Biochemist: The target is large ribosomal subunit protein uL24 from Planctomycetota: MQKIRKGDKVQLIRGAGRPQTKDEKSKPSGEVLIVHPDKGTCIVSGQNLVWKHKKGTGPDNPGGRTQLEAEVQLSNVLYFDEELGRAEKVGFKEMNGRRVRYLKKSGKVIG

The starting antibody Fv, with its heavy chain (HC) and light chain (LC) each numbered sequentially, is: VH: QVQLQESGPGLVAPSQSLSITCTVSGFSLTSSQVNWVRQPPGKGLEWLGMIWSDGSTDYNSALKSRLSISKDNSKSQVFLKMNSLHTDDTARYYCARLKSTSDNYWGQGTTLTVSS VL: DIVLTQSPASLSASVGETVTITCRASGNIGYYLAWYQQKQGKSPQLLVYYTSYLADGVPSRFSGSGSGTQYSLKINSLQPDDFGSYYCQHLYQLGFTFGGGTKLEIK

Structural biologist: Every structure and binding effect discussed here is computed rather than measured.

Biochemist: What happens in the first trial, with HC S53E, LC L54A and LC Y92W?

Structural biologist: Predicted affinity is far lower, with no reliable pose. In the parent sequence, HC S53 hydrogen-bonds to target E83, LC L54 grazes target K22, and LC Y92 contacts target R86 and K105. A glutamate facing E83 may be repelled, though any of the three could be responsible.

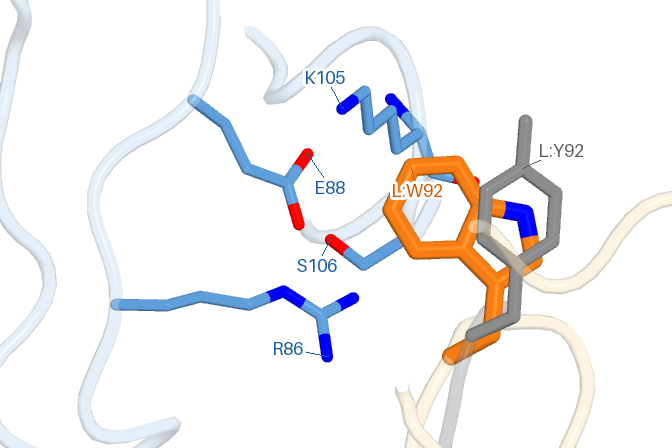
LC Y92W is overlaid on the parent pose near target R86 and K105, with the old side chain gray, the new one orange and target residues blue. Here and below, any dashes link polar atoms that lie close in one sampled model; only those that persist from model to model count as bonds in the text.

Biochemist: What about HC Q33E, W52F and S53A together?

Structural biologist: Computed binding drops sharply, and the complex cannot be placed with confidence. All three original residues touch target E83, and HC W52 also lies against target L84 and K108. Removing side-chain hydrogen-bond donors while adding negative charge probably leaves E83 poorly accommodated.

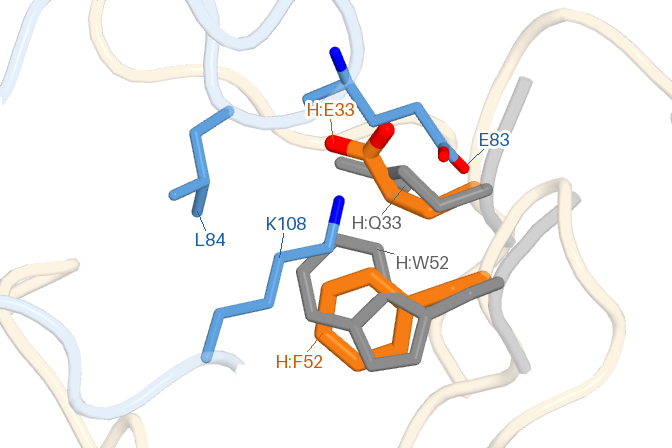
HC W52F and Q33E are overlaid on the parent pose beside target E83, L84 and K108.

Biochemist: And HC S53R alone?

Structural biologist: It is a much poorer predicted binder, again without a dependable pose. Arginine could in principle pair with target E83, but its long side chain may not fit where this CDR-H2 serine makes close hydrogen bonds.

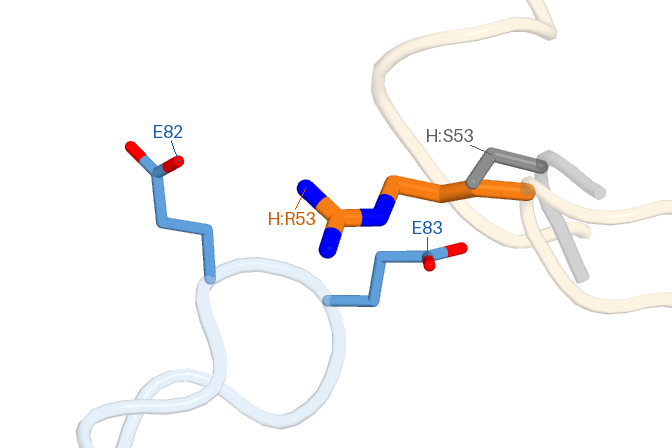
HC S53R is overlaid on the parent pose near target E82 and E83.

Biochemist: How does LC S52D fare?

Structural biologist: It is predicted to be beneficial and joins the parent sequence. Neither serine nor aspartate at this CDR-L2 position touches the target consistently, so the contacts do not explain the gain.

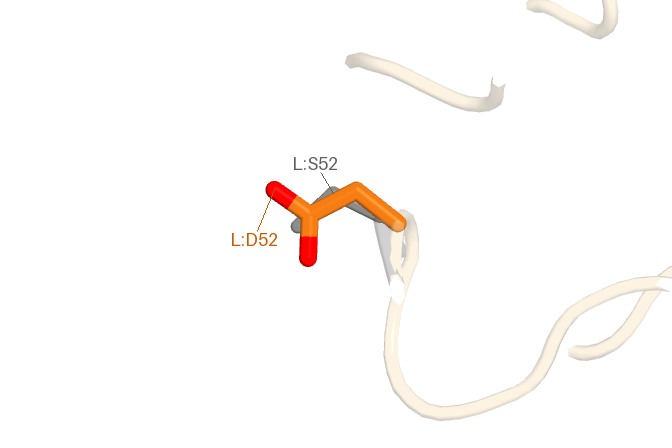
LC S52D is shown with no target residue close enough to draw.

Biochemist: What do HC K99T, HC T101S and LC Y53R do?

Structural biologist: They are predicted to be strongly deleterious, leaving no convincing pose. In CDR-H3, K99 hydrogen-bonds to the backbone of target E82 and rests against target E83 and L84, while T101 meets target S26 and G85. LC Y53 lies against target K22. Shorter side chains may give up those CDR-H3 contacts, and arginine may repel K22.

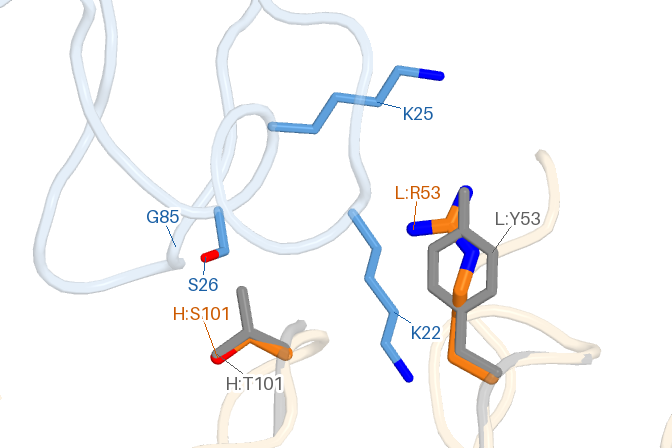
LC Y53R and HC T101S are overlaid on the parent pose near target K22, S26 and G85.

Biochemist: Suppose the trial is LC Y32M, L91T and L94M?

Structural biologist: Computed binding goes down steeply. LC M32 and T91 preserve the contacts with target R86. LC M94 touches target S106 but lacks the leucine's backbone hydrogen bond to it and its packing with target K108. LC F96 also leaves target L84. A loosened CDR-L3 is a plausible cause.

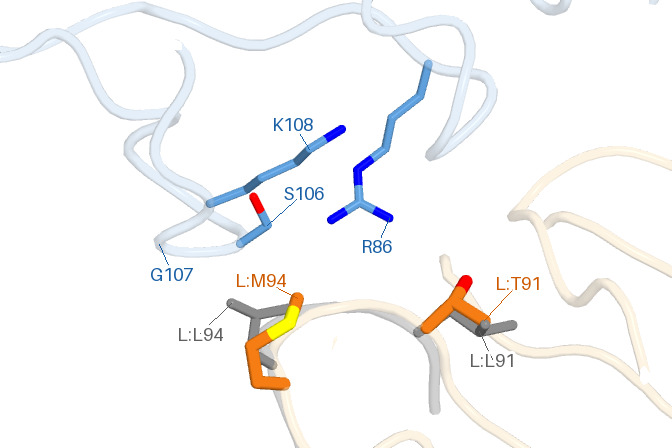
LC L94M and L91T are shown with target R86, S106 and K108.

Biochemist: And HC K99H with LC Q93Y?

Structural biologist: The variant is predicted to bind much more weakly. HC H99 keeps the bond to target E82 but trades contact with target E83 for G85, while LC Y93 still touches target S106. HC T101 loses its packing and LC L54 its backbone bond to target K22. New contacts from LC Y31 and Y50 to target R18 apparently do not compensate.

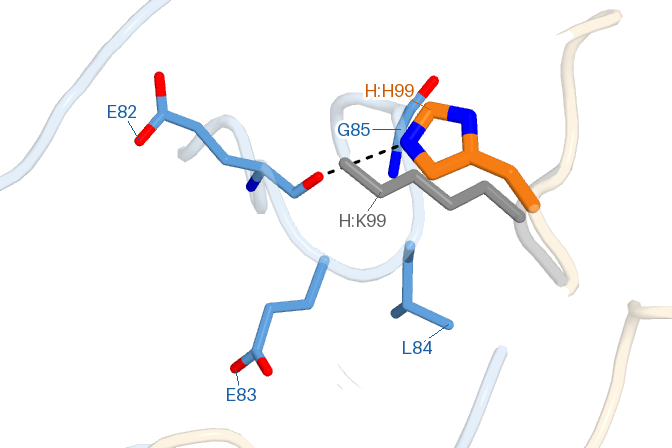
HC K99H is shown with target E82, E83, L84 and G85.

Biochemist: What comes of HC S53K plus LC F96L?

Structural biologist: Predicted affinity is much lower, and the pose is uncertain. Like arginine, lysine may be too long to replace the serine at target E83. The pair also removes the LC F96 ring from beside target L84, and the two effects cannot be separated.

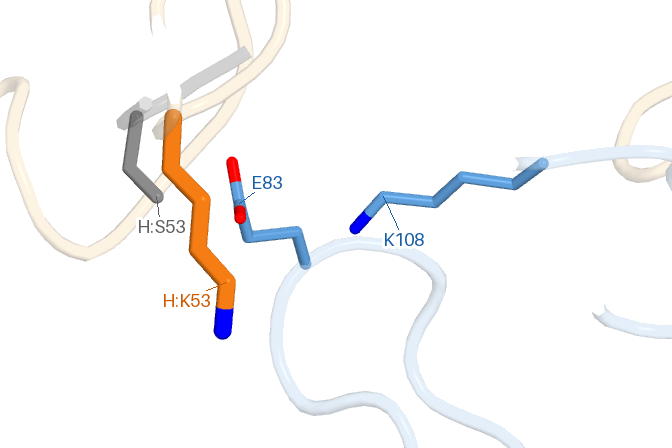
HC S53K is overlaid on the parent pose near target E83 and K108.

Biochemist: How about HC S31F and LC Y32F?

Structural biologist: That makes a far poorer predicted binder, with no trustworthy pose. HC S31 only brushes target E83, and LC Y32 lies against target R86. Added bulk or the missing tyrosine hydroxyl could matter, but these contacts do not settle it.

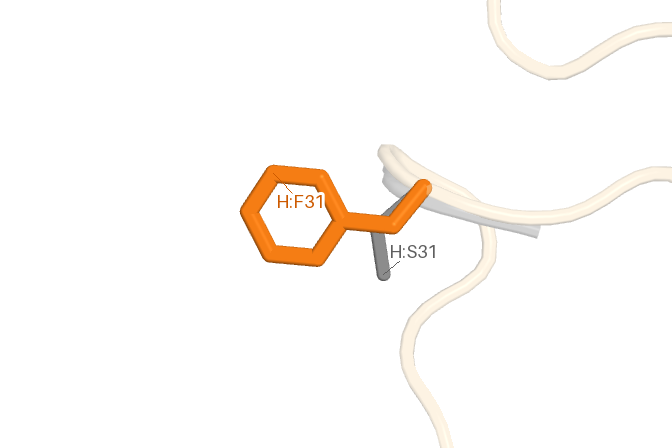
HC S31F is overlaid on the parent pose, with no target residue close enough to draw.

Biochemist: What about HC W52N, HC S53R and LC Y92D?

Structural biologist: Computed binding falls heavily, and no clear pose emerges. HC S53R is already predicted to be deleterious alone. The other substitutions evidently fail to rescue it, and they remove aromatic rings that lie against target E83, L84, K108 and K105.

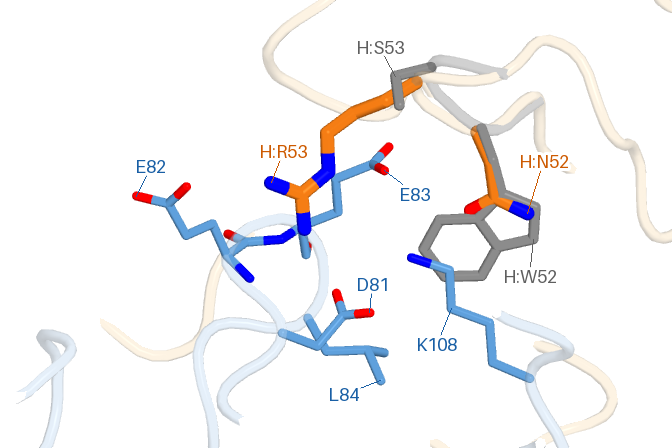
HC S53R and W52N are overlaid on the parent pose near target E83, L84 and K108.

Biochemist: And the trial with HC D58E, LC Y53F and LC Y92A?

Structural biologist: Predicted affinity is higher, and all three enter the parent sequence. HC position 58 makes no stable contact either way, and LC F53 keeps a ring against target K22. LC A92 retains the backbone bond to target R86 but no longer touches target K105, which now packs with LC Y32 and bonds to the LC N28 backbone. Alanine may make room for this, though its contribution is not isolated.

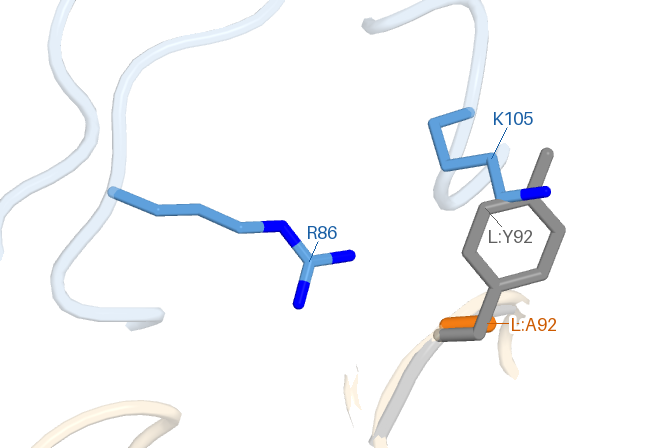
LC Y92A is shown with target R86 and K105.

Biochemist: What follows from HC S53N with LC Y32D?

Structural biologist: The pair is predicted to be highly deleterious, with no well-defined pose. Aspartate offers a complementary charge to target R86 and K105, but removes the ring that both lie against. Asparagine may also fail to reproduce the serine's hydrogen-bond geometry at target E83.

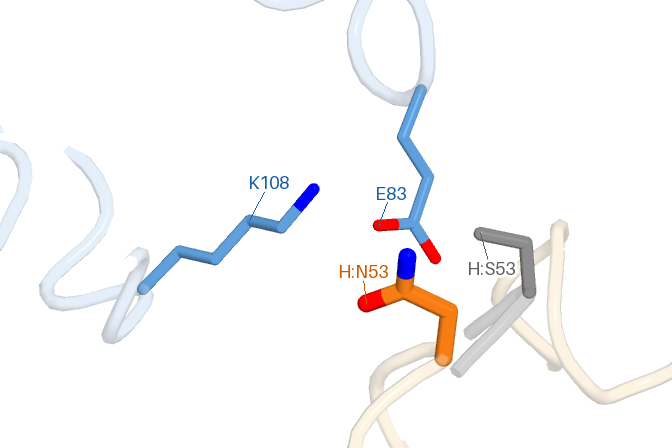
HC S53N is shown with target E83 and K108.

Biochemist: What does HC Q33W do by itself?

Structural biologist: It is predicted to bind far more weakly. Tryptophan keeps the CDR-H1 hydrogen bonds to target E83 and also reaches target L84, which LC F96 stops touching. The large ring may crowd the site, though the contacts alone hardly explain so large a drop.

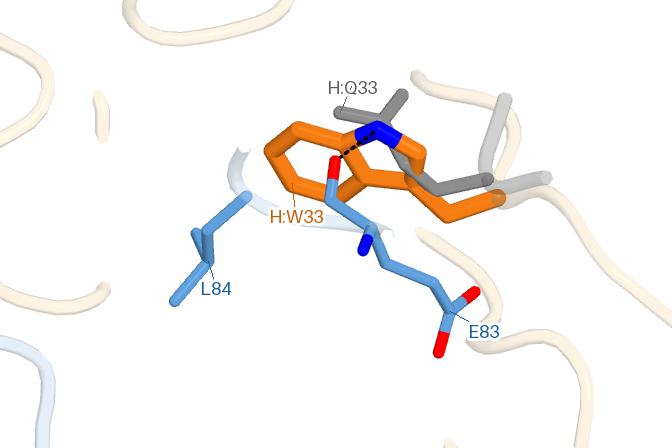
HC Q33W is shown with target E83 and L84.

Biochemist: And HC W52L combined with S53H?

Structural biologist: This is a better predicted binder and becomes the parent sequence. HC H53 keeps both hydrogen bonds to target E83 and adds packing against it. HC L52 still touches target E83 and K108, while HC K99 gains target G85 and LC L94 gains target S106. Both HC position 52 and LC F96 lose target L84, so those contacts seem dispensable. The smaller leucine may leave space for histidine, but neither substitution appears alone.

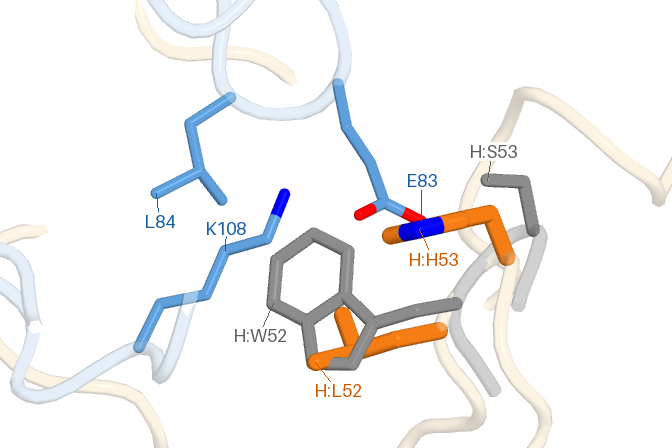
HC W52L and S53H are shown with target E83, L84 and K108.

Biochemist: How do LC L54Y and A92W turn out?

Structural biologist: Computed binding goes down substantially. LC Y54 only skims target K22, losing the leucine's backbone bond. LC W92 keeps its bond to target R86 and packs against target K105, but the LC N28 bond to K105 disappears, as does HC K99's contact with target G85. A large ring may undo the arrangement that alanine allows, although L54Y could equally be responsible.

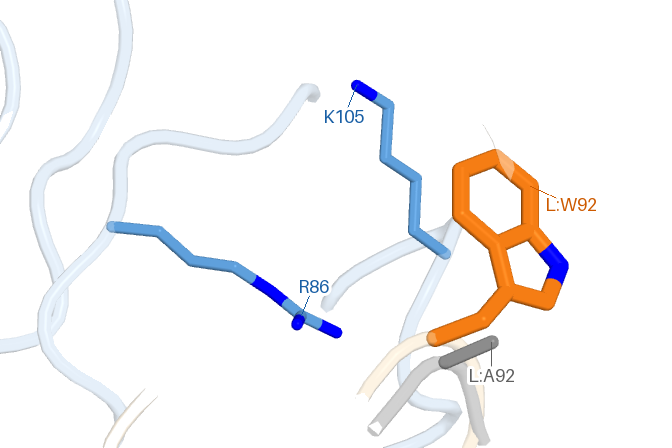
LC A92W is shown with target R86 and K105.

Biochemist: Which design is best overall?

Structural biologist: The one carrying HC W52L, S53H and D58E with LC S52D, Y53F and Y92A. It is predicted to bind far more tightly than the start, with a confidently modelled interface: VH: QVQLQESGPGLVAPSQSLSITCTVSGFSLTSSQVNWVRQPPGKGLEWLGMILHDGSTEYNSALKSRLSISKDNSKSQVFLKMNSLHTDDTARYYCARLKSTSDNYWGQGTTLTVSS VL: DIVLTQSPASLSASVGETVTITCRASGNIGYYLAWYQQKQGKSPQLLVYYTDFLADGVPSRFSGSGSGTQYSLKINSLQPDDFGSYYCQHLAQLGFTFGGGTKLEIK

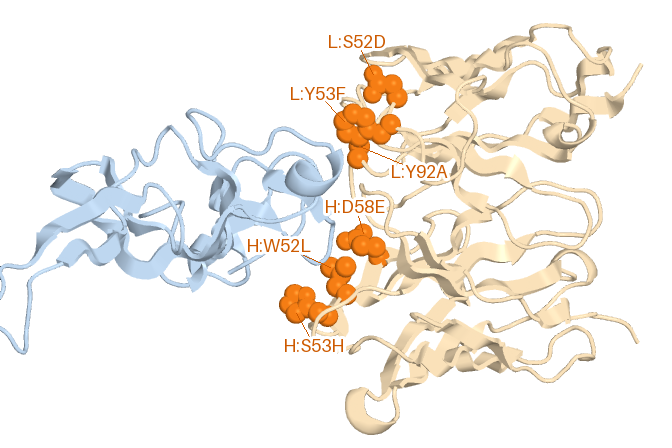
The final complex shows the target in pale blue, the binder in pale orange and the side chains that differ from the start as orange spheres.

Biochemist: So what does this target want from a binder?

Structural biologist: The predictions favor a close fit along target E82 to R86. Target E83 takes compact hydrogen-bonding partners: glutamine at HC 33, and histidine at HC 53 paired with leucine at HC 52. HC K99, S100 and T101 line the rest of that stretch, with S100 bonding to the target L84 backbone and to R86.

The target's basic side chains are met by rings and backbone hydrogen bonds. LC Y32 lies against target R86 and K105, and LC F53 against target K22. The backbones of LC N28, L54, L91, A92 and L94 bond to target K105, K22, R86 and S106, and the favored designs keep LC 92 small.

The clearest things to avoid are arginine at HC 53 and tryptophan at HC 33, each predicted to be deleterious alone. Acidic residues facing target E83, replacements for HC K99 or LC Y32, and tryptophan at LC 92 also look unfavorable, though that evidence comes only from combined substitutions.